Engineer: How does a nanobody grip a patch made largely of leucines and isoleucines, with a few polar groups and an arginine among them? That is the problem posed by this site on cutinase CUT2, from Sordariomycetes.

Target: MQFSLSIATAILAATASAMPVLETRQTVGTTANEFTSGGCKDVVLLYARGTTQAGNMGQEPGPELGNALKARLGAARVAVQGVAYSASLLGNLNPGGAPANEATSFRTLIGQVASQCPNARIVVSGYSQGAALVHRAVEGATAAVRARIAAGVTFGDTQKQQDGGRIPGLDASKTLIICNTGDRVCEGTLIITAAHSGYGARAGEAVDFIAARV

Starting nanobody, numbered sequentially along the chain: QVQLVESGGGLVQPGGSLRLSCVASGFPSEVSLLAAMGWFRQAPGKEREGLSRIPILSDDGTSYSDSVKGRFTISRDNAKNTVYLQMNSLKPEDTAVYYCARGDVLTLRPEEYDYWGQGTQVTVSS

Computed backbone of the complex, before any changes:
């Protein structure tokens, strides 16, 4: 609600904007709105949850990724933002594995971070349908916006096979696609195996990749 | 060998309730994201009618035909491999053989379902 960080508002806003540095340092749960409510940080993680998962971060691996990234880089440097989209079962049946209109909304969010936070490193990430949403959002972005993405990391990626192990439009050096052995969604199917869960254990790998690029 | 077995049918007075059960067995542990269970019925001389469906992996995508919406509730217990149909406010026109079915489907169209139970009779009569 701080439409102005500046003191043009109340003296309370000025004293509160003396940055209770630890106020934004909290465990990432199933919902995270640290960019939309708290603005820019050195690193902005935009994360899309899987089909029917709770909130905008889901249960796994979104919270693990967000928390591990904060632990690695310092919570004051990281804004974790869940992507608002339906994550409906039927969304998986769209071309590219996610609804075009929701990919456009995610793309718009990436552009907003890029324009509002010129010094931020932008990381895009997603699990399952959320990974497909990352593919579509990045693929449709302008070259200027794509250039602002420091890393793209997906888990249980339903479009890995279809997009040739890449996130279209993102350099291979900035791309990490994490698939558990036996996760058949990574092989171009919608067959759900036990390997499609448990990606929280891969958060450390994702954070190592991200930290080297931010 | 895949099998679907319905139970819980019987004779009931108008306005009454029944709960049908469908126990699934023999299905592989790998499940399509599209996999769903459905309840259907067929009255004598009529075509088989889809009543409700529930996805196996998600509550999102549960649906009901207009003829039963508000009166029937589909649910599942994955630990028991069982799908239920709670039928309330039963009417004589609900008299039919009720079938459980499974397929990788988004609709209530019977021809899209691959596996069927043998059916259980429900009779609503005073």
């Amino acid at each position: 609600m701080q439409f102005s960080l500046s003191i043009a508002t109340a003296i309370l806003a000025a004293t509160a904007s003396a940055m209770p540095v630890l106020e934004t340092r909290q465990t990432v749960g199933t919902t995270a709105n640290e960019f939309t409510s708290g603005g820019c940080k050195d690193v902005v993680l935009l994360y899309a949850r899987g089909t029917t998962q709770a909130g905008n971060m889901g249960q796994e691996p979104g919270p693990e990724l967000g928390n591990a990234l904060k632990a690695r880089l310092g919570a004051a440097r990281v804004a974790v933002q869940g992507v608002a989209y339906s994550a409906s079962l039927l969304g998986n049946l769209n071309p590219g594995g996610a609804p075009a209109n929701e990919a456009t909304s995610f793309r718009t969010l990436i552009g907003q971070v890029a324009s509002q936070c010129p010094n931020a490193r932008i990381v895009v990430s997603g699990y399952s349908q959320g990974a497909a949403l990352v593919h579509r959002a990045v693929e449709g972005a302008t070259a200027a916006v794509r250039a602002r993405i420091a890393a793209g990391v997906t888990f249980g990626d339903t479009q890995k096979q279809q997009d040739g192990g890449r996130i279209p439009g993102l350099d291979a050096s900035k791309t990490l696609i994490i698939c558990n052995t036996g996760d058949r969604v990574c092989e171009g199917t919608l067959i759900i195996t036990a390997a499609h869960s448990g990606y929280g254990a891969r958060a450390g790998e994702a954070v190592d990749f991200i930290a080297a690029r931010v | 060998q895949v099998q679907l077995v319905e139970s819980g049918g019987g004779l009931v007075q108008p306005g009454g309730s029944l709960r049908l059960s469908c126990v699934a067995s023999g299905f592989p542990s790998e499940v399509s994201l599209l996999a769903a269970m459905g309840w259907f019925r067929q009255a004598p001389g009529k075509e088989r009618e889809g009543l409700s469906r529930i996805p196996i992996l998600s509550d999102d995508g549960t649906s009901y035909s207009d003829s039963v919406k508000g009166r029937f509730t589909i649910s599942r217990d994955n630990a028991k491999n069982t799908v239920y149909l709670q039928m309330n406010s039963l009417k004589p026109e609900d008299t039919a053989v009720y079938y459980c079915a499974r397929g990788d489907v988004l609709t209530l169209r019977p021809e899209e379902y691959d596996y069927w139970g043998q059916g259980t009779q429900v009779t609503v009569s005073s």

Analyst: Every structure and outcome here is computed, and none is measured in an assay. In the binder's CDR1, E30 forms a salt bridge with target R184, while V31 and L33 make backbone-to-backbone hydrogen bonds with target I192 and L190. CDR2 and CDR3 add mostly hydrophobic packing.

Engineer: Would you expect the binder swaps S29D and S32F to loosen its hold?

Analyst: Yes, the predicted hold loosens. Originally S29 grazes target I192, and S32 grazes target L190 and I191. The variant has no reliable pose, so contacts cannot explain the loss. The starting design remains the incumbent, the best so far, on which each trial builds.

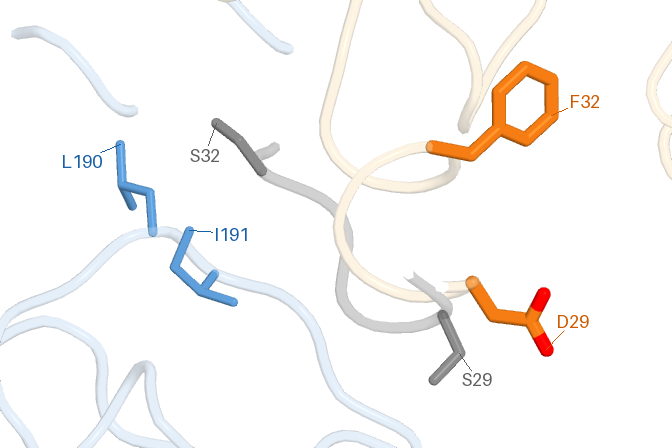
S32F and S29D overlaid on the incumbent's pose, with old side chains gray, new ones orange, and target L190 and I191 blue. Here and below, any dashes link polar atoms that lie close in one sampled model; a bond that most other predictions lack is treated as absent in the text.

Engineer: Do L34F and D60S cost us anything in binding?

Analyst: No, predicted binding stays about level. L34 rests against target L93, and the larger F34 also reaches target L89 and L190. However, S60 gives up D60's hydrogen bond to the target L89 backbone and its packing against target T52 and S88. Gain and loss may cancel, and neither swap is kept.

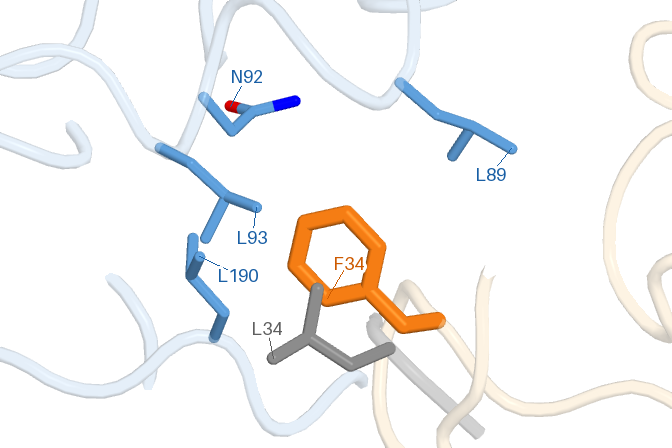
L34F beside target L89, N92, L93 and L190.

Engineer: Do E30V, D60S and E111D improve complementarity?

Analyst: No, computed binding worsens sharply, and the incumbent stays. Valine cannot reproduce E30's salt bridge with target R184, and serine shortens D60's reach toward target L89. E111 has no stable contact to lose. The missing bridge is a plausible cause, but there is no trustworthy pose to check.

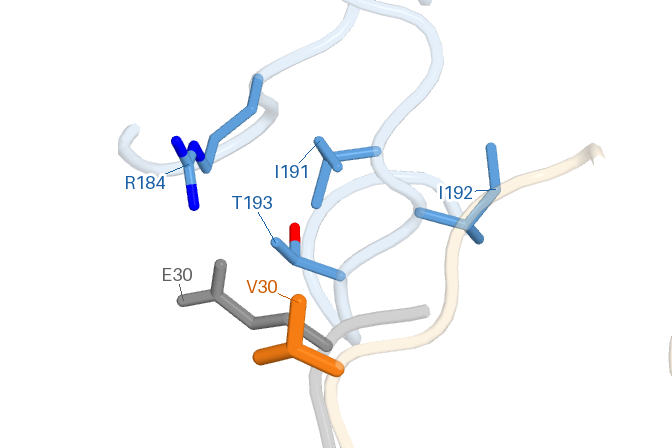
E30V beside target R184, I191, I192 and T193.

Engineer: Would you expect E30V with V105L to loosen the hold?

Analyst: Yes, it loosens in the prediction, so both are dropped. Binder V105 has no steady partner, whereas E30 pairs with target R184 and lies against target I191 and T193. The new pose is uncertain, but two losses sharing E30V suggest that the glutamate matters.

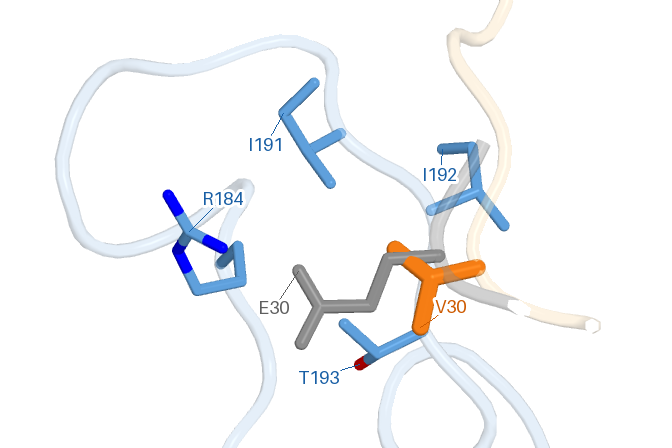
E30V with target R184 and I191 through T193.

Engineer: Do V31I, L57F and D60S cost us anything?

Analyst: No, modelled binding roughly holds. I31 keeps the hydrogen bond with target I192, which needs only backbone atoms, and F57 leans on that same residue as L57 does. The pose shifts, and S60 retains none of D60's steady contacts. Without a gain, the incumbent stands.

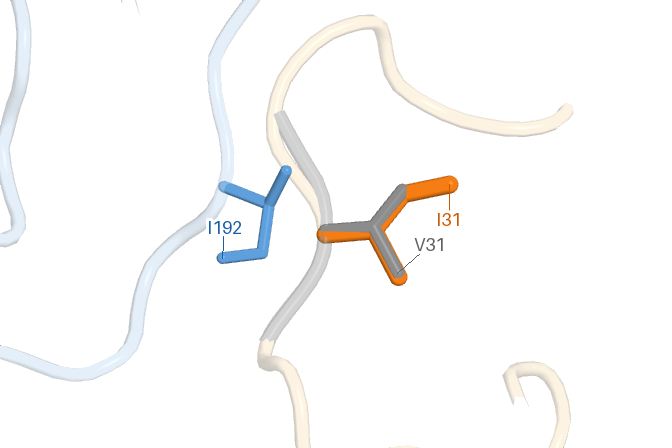
V31I beside target I192.

Engineer: Do P28T and S58Y improve complementarity?

Analyst: Yes, predicted binding improves, making this the new incumbent. S58 only brushes target T52, while Y58 settles against target T51, T52 and L89. A broad ring suits those threonine methyl groups and the leucine. Binder position 28 has no steady contact before or after, so tyrosine is the likelier contributor, though this trial does not isolate it.

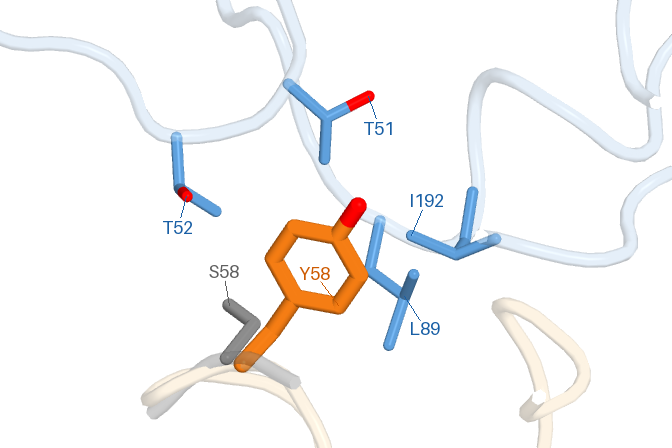
S58Y beside target T51, T52, L89 and I192.

Engineer: Would you expect L33W, P55I and D60L to loosen the hold?

Analyst: Yes, the modelled hold loosens greatly, and none is kept. L33 nests among target L89, N92, L190 and I192, while P55 and D60 also meet target L89. Tryptophan may be too bulky here, and leucine's side chain cannot make D60's hydrogen bond. Without a dependable pose, both explanations are conjecture.

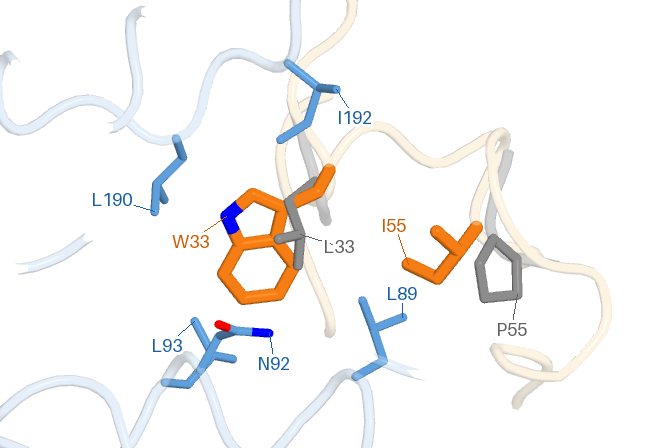
L33W and P55I beside target L89, N92, L93, L190 and I192.

Engineer: Do L57F and D60N cost us binding?

Analyst: Yes, much predicted binding is lost, so the incumbent stays. Its L57 touches target I192, and its D60 bonds to the target L89 backbone. The variant cannot be placed reliably. L57F is tolerated in an earlier combination and asparagine resembles aspartate in shape, so the contacts leave this large loss unexplained.

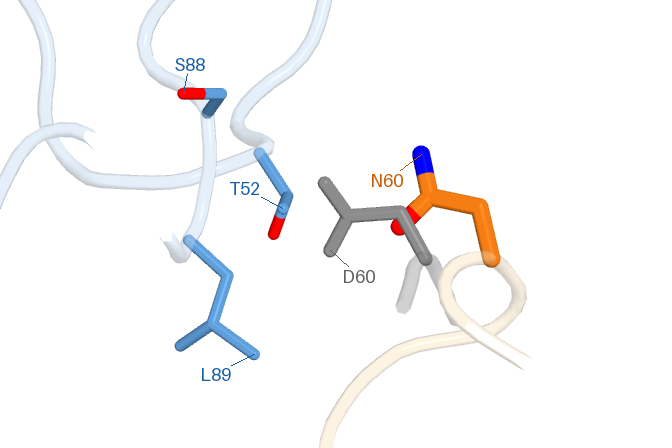
D60N beside target T52, S88 and L89.

Engineer: Do S32F and L33Y improve the fit?

Analyst: Yes, computed binding improves, and both join the incumbent. F32 packs against target L190 and I191, which serine only skims. Y33 preserves leucine's contacts, reaches target L93 and adds a hydrogen bond to the target L89 backbone. These gains apparently outweigh the loss of L34's contact with target L93, and of P55's packing and D60's hydrogen bond at target L89. S32F also appears in the first trial's loss, so its companions seem to matter.

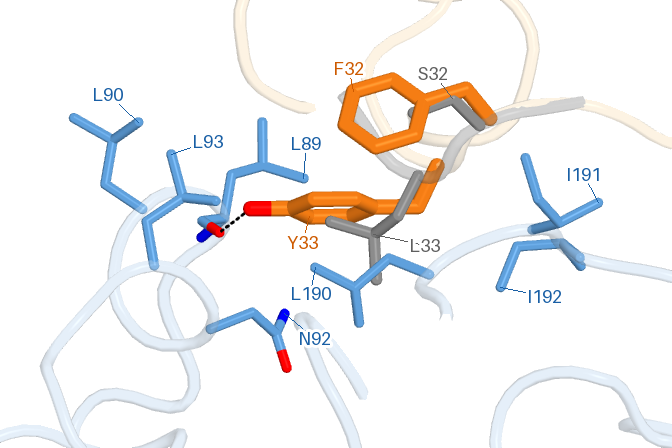
L33Y and S32F among target residues including L89, L93, L190 and I191.

Engineer: Would you expect Y33M, L34A and Y58W to loosen the hold?

Analyst: Yes, the predicted hold is far looser, and the incumbent stands. All three original residues touch target L89. Methionine lacks tyrosine's ring and hydroxyl, alanine offers less surface, and tryptophan needs more room. Any could contribute, and no credible pose distinguishes them.

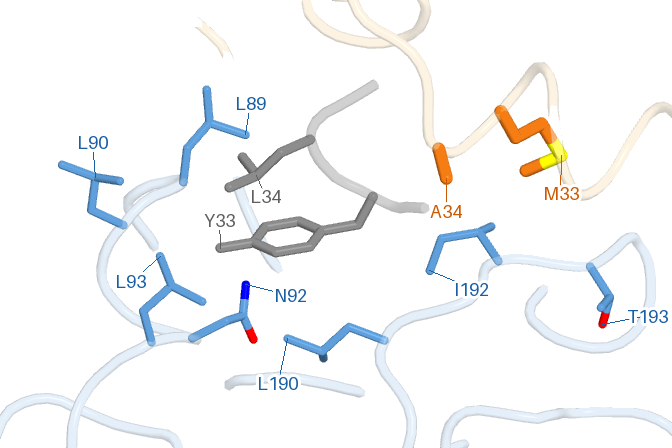
Y33M and L34A overlaid on the incumbent's pose, near target L89, N92, L93 and L190.

Engineer: Do F32N and Y33L cost us anything?

Analyst: Yes, modelled binding falls, so neither is kept. N32 retains target I191 but loses target L190. L33 gives up target L93 and the hydrogen bond to target L89. Binder L34 and P55 regain their earlier packing, which apparently does not make up for the two rings.

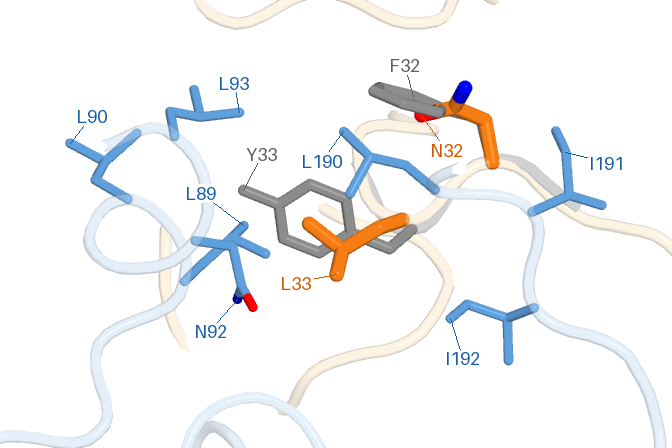
Y33L and F32N among target residues including L89, L93, L190 and I191.

Engineer: Do Y33L and Y58S improve complementarity?

Analyst: No, predicted binding is much worse, and the incumbent keeps both tyrosines. L33 again loses target L93 and the bond to target L89, while S58 leaves target T51 and scarcely reaches target T52 and L89. F32 is still present, which suggests that it cannot compensate alone.

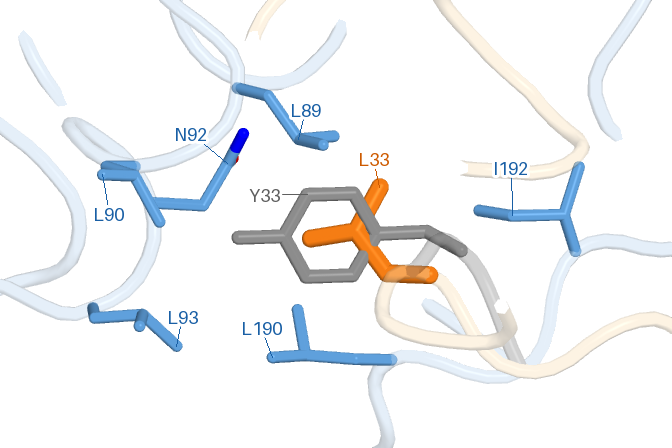
Y33L near target L89, N92, L93, L190 and I192.

Engineer: Would you expect V31M, R109S and E111S to loosen the hold?

Analyst: No, the computed hold tightens, and all three carry forward. M31 keeps valine's backbone bond with target I192, and binder positions 109 and 111, in CDR3, have no stable target contact before or after. The pose shifts, but the contacts do not explain the gain.

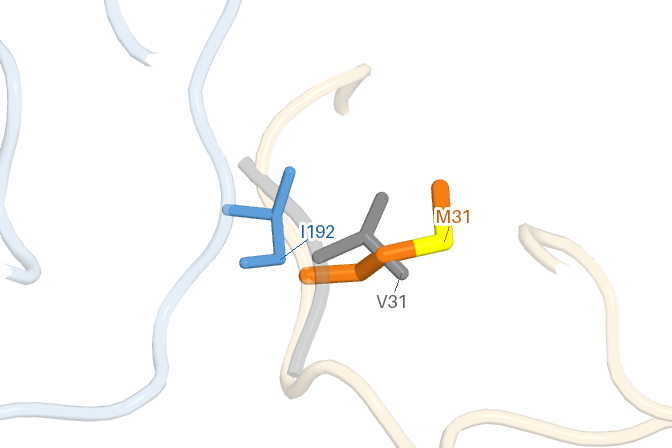
V31M beside target I192.

Engineer: Do Y33N and Y58F cost us binding?

Analyst: Yes, the predicted loss is large, so both are dropped. Asparagine is probably too small and polar to replace Y33 among target L89, L93, L190 and I192. F58 keeps the ring but removes a hydroxyl from the residue meeting target T51 and T52. With the pose unresolved, neither swap can take sole blame.

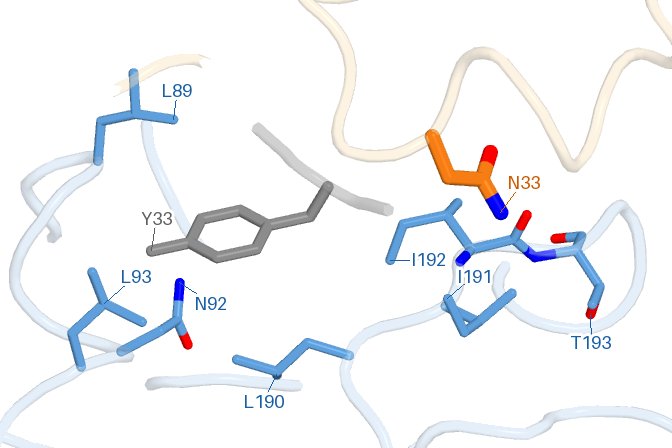
Y33N overlaid on the incumbent's pose, near target L89, N92, L93, L190 and I192.

Engineer: Do E30Y and P55V improve complementarity?

Analyst: No, modelled binding worsens greatly, and the incumbent stays. Tyrosine removes the charge that E30 offers target R184, echoing the E30V trials. P55 only grazes target L89, though replacing proline could reshape CDR2. No reliable pose emerges to confirm either idea.

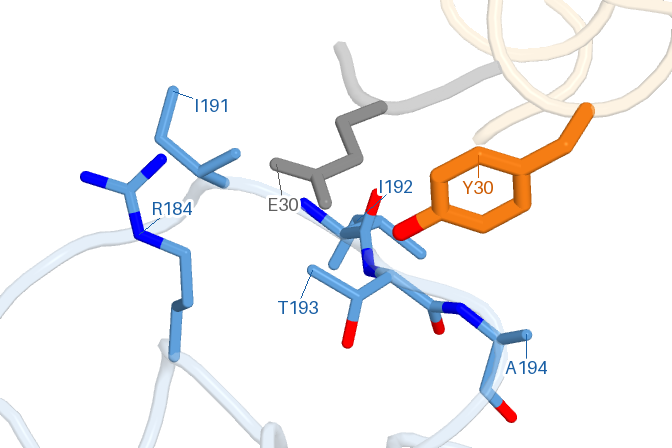
E30Y overlaid on the incumbent's pose, near target R184 and I191 through A194.

Engineer: Which design is best overall?

Analyst: The one carrying P28T, V31M, S32F, L33Y, S58Y, R109S and E111S. Its predicted binding is far better than the starting design's, and its interface is modelled with confidence.

Final sequence: QVQLVESGGGLVQPGGSLRLSCVASGFTSEMFYLAAMGWFRQAPGKEREGLSRIPILYDDGTSYSDSVKGRFTISRDNAKNTVYLQMNSLKPEDTAVYYCARGDVLTLSPSEYDYWGQGTQVTVSS

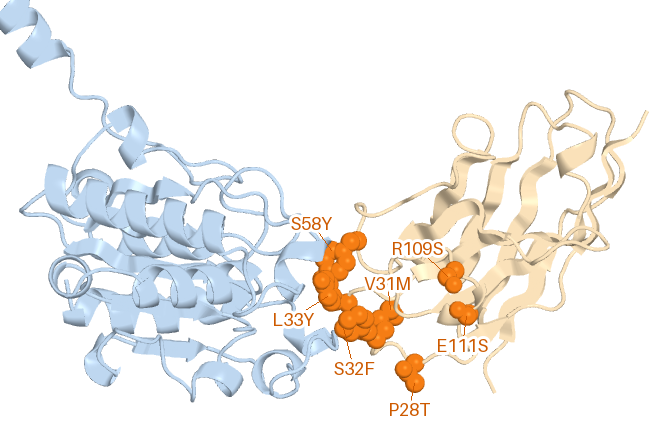
The final complex, with the target pale blue, the binder pale orange and changed side chains as orange spheres.

Engineer: What does this target want from a binder?

Analyst: The predictions favor a CDR1 that hydrogen-bonds to target I192 and L190 through the backbone at binder positions 31 and 33, with glutamate at 30 facing target R184. They also favor aromatic cover: F32 on target L190 and I191, Y33 among the target's leucines with its extra hydrogen bond, and Y58 across target T51, T52 and L89. Binder L34, L57 and L106 add hydrophobic packing, and D60 meets target T52.

Binder position 31 accepts several hydrophobic side chains, whereas no trial replacing D60 improves predicted binding. The predictions argue against removing E30's charge, trading away either tyrosine, or assuming that tryptophan's larger ring fits better. Because the swaps come in groups, these preferences for single positions remain inferences.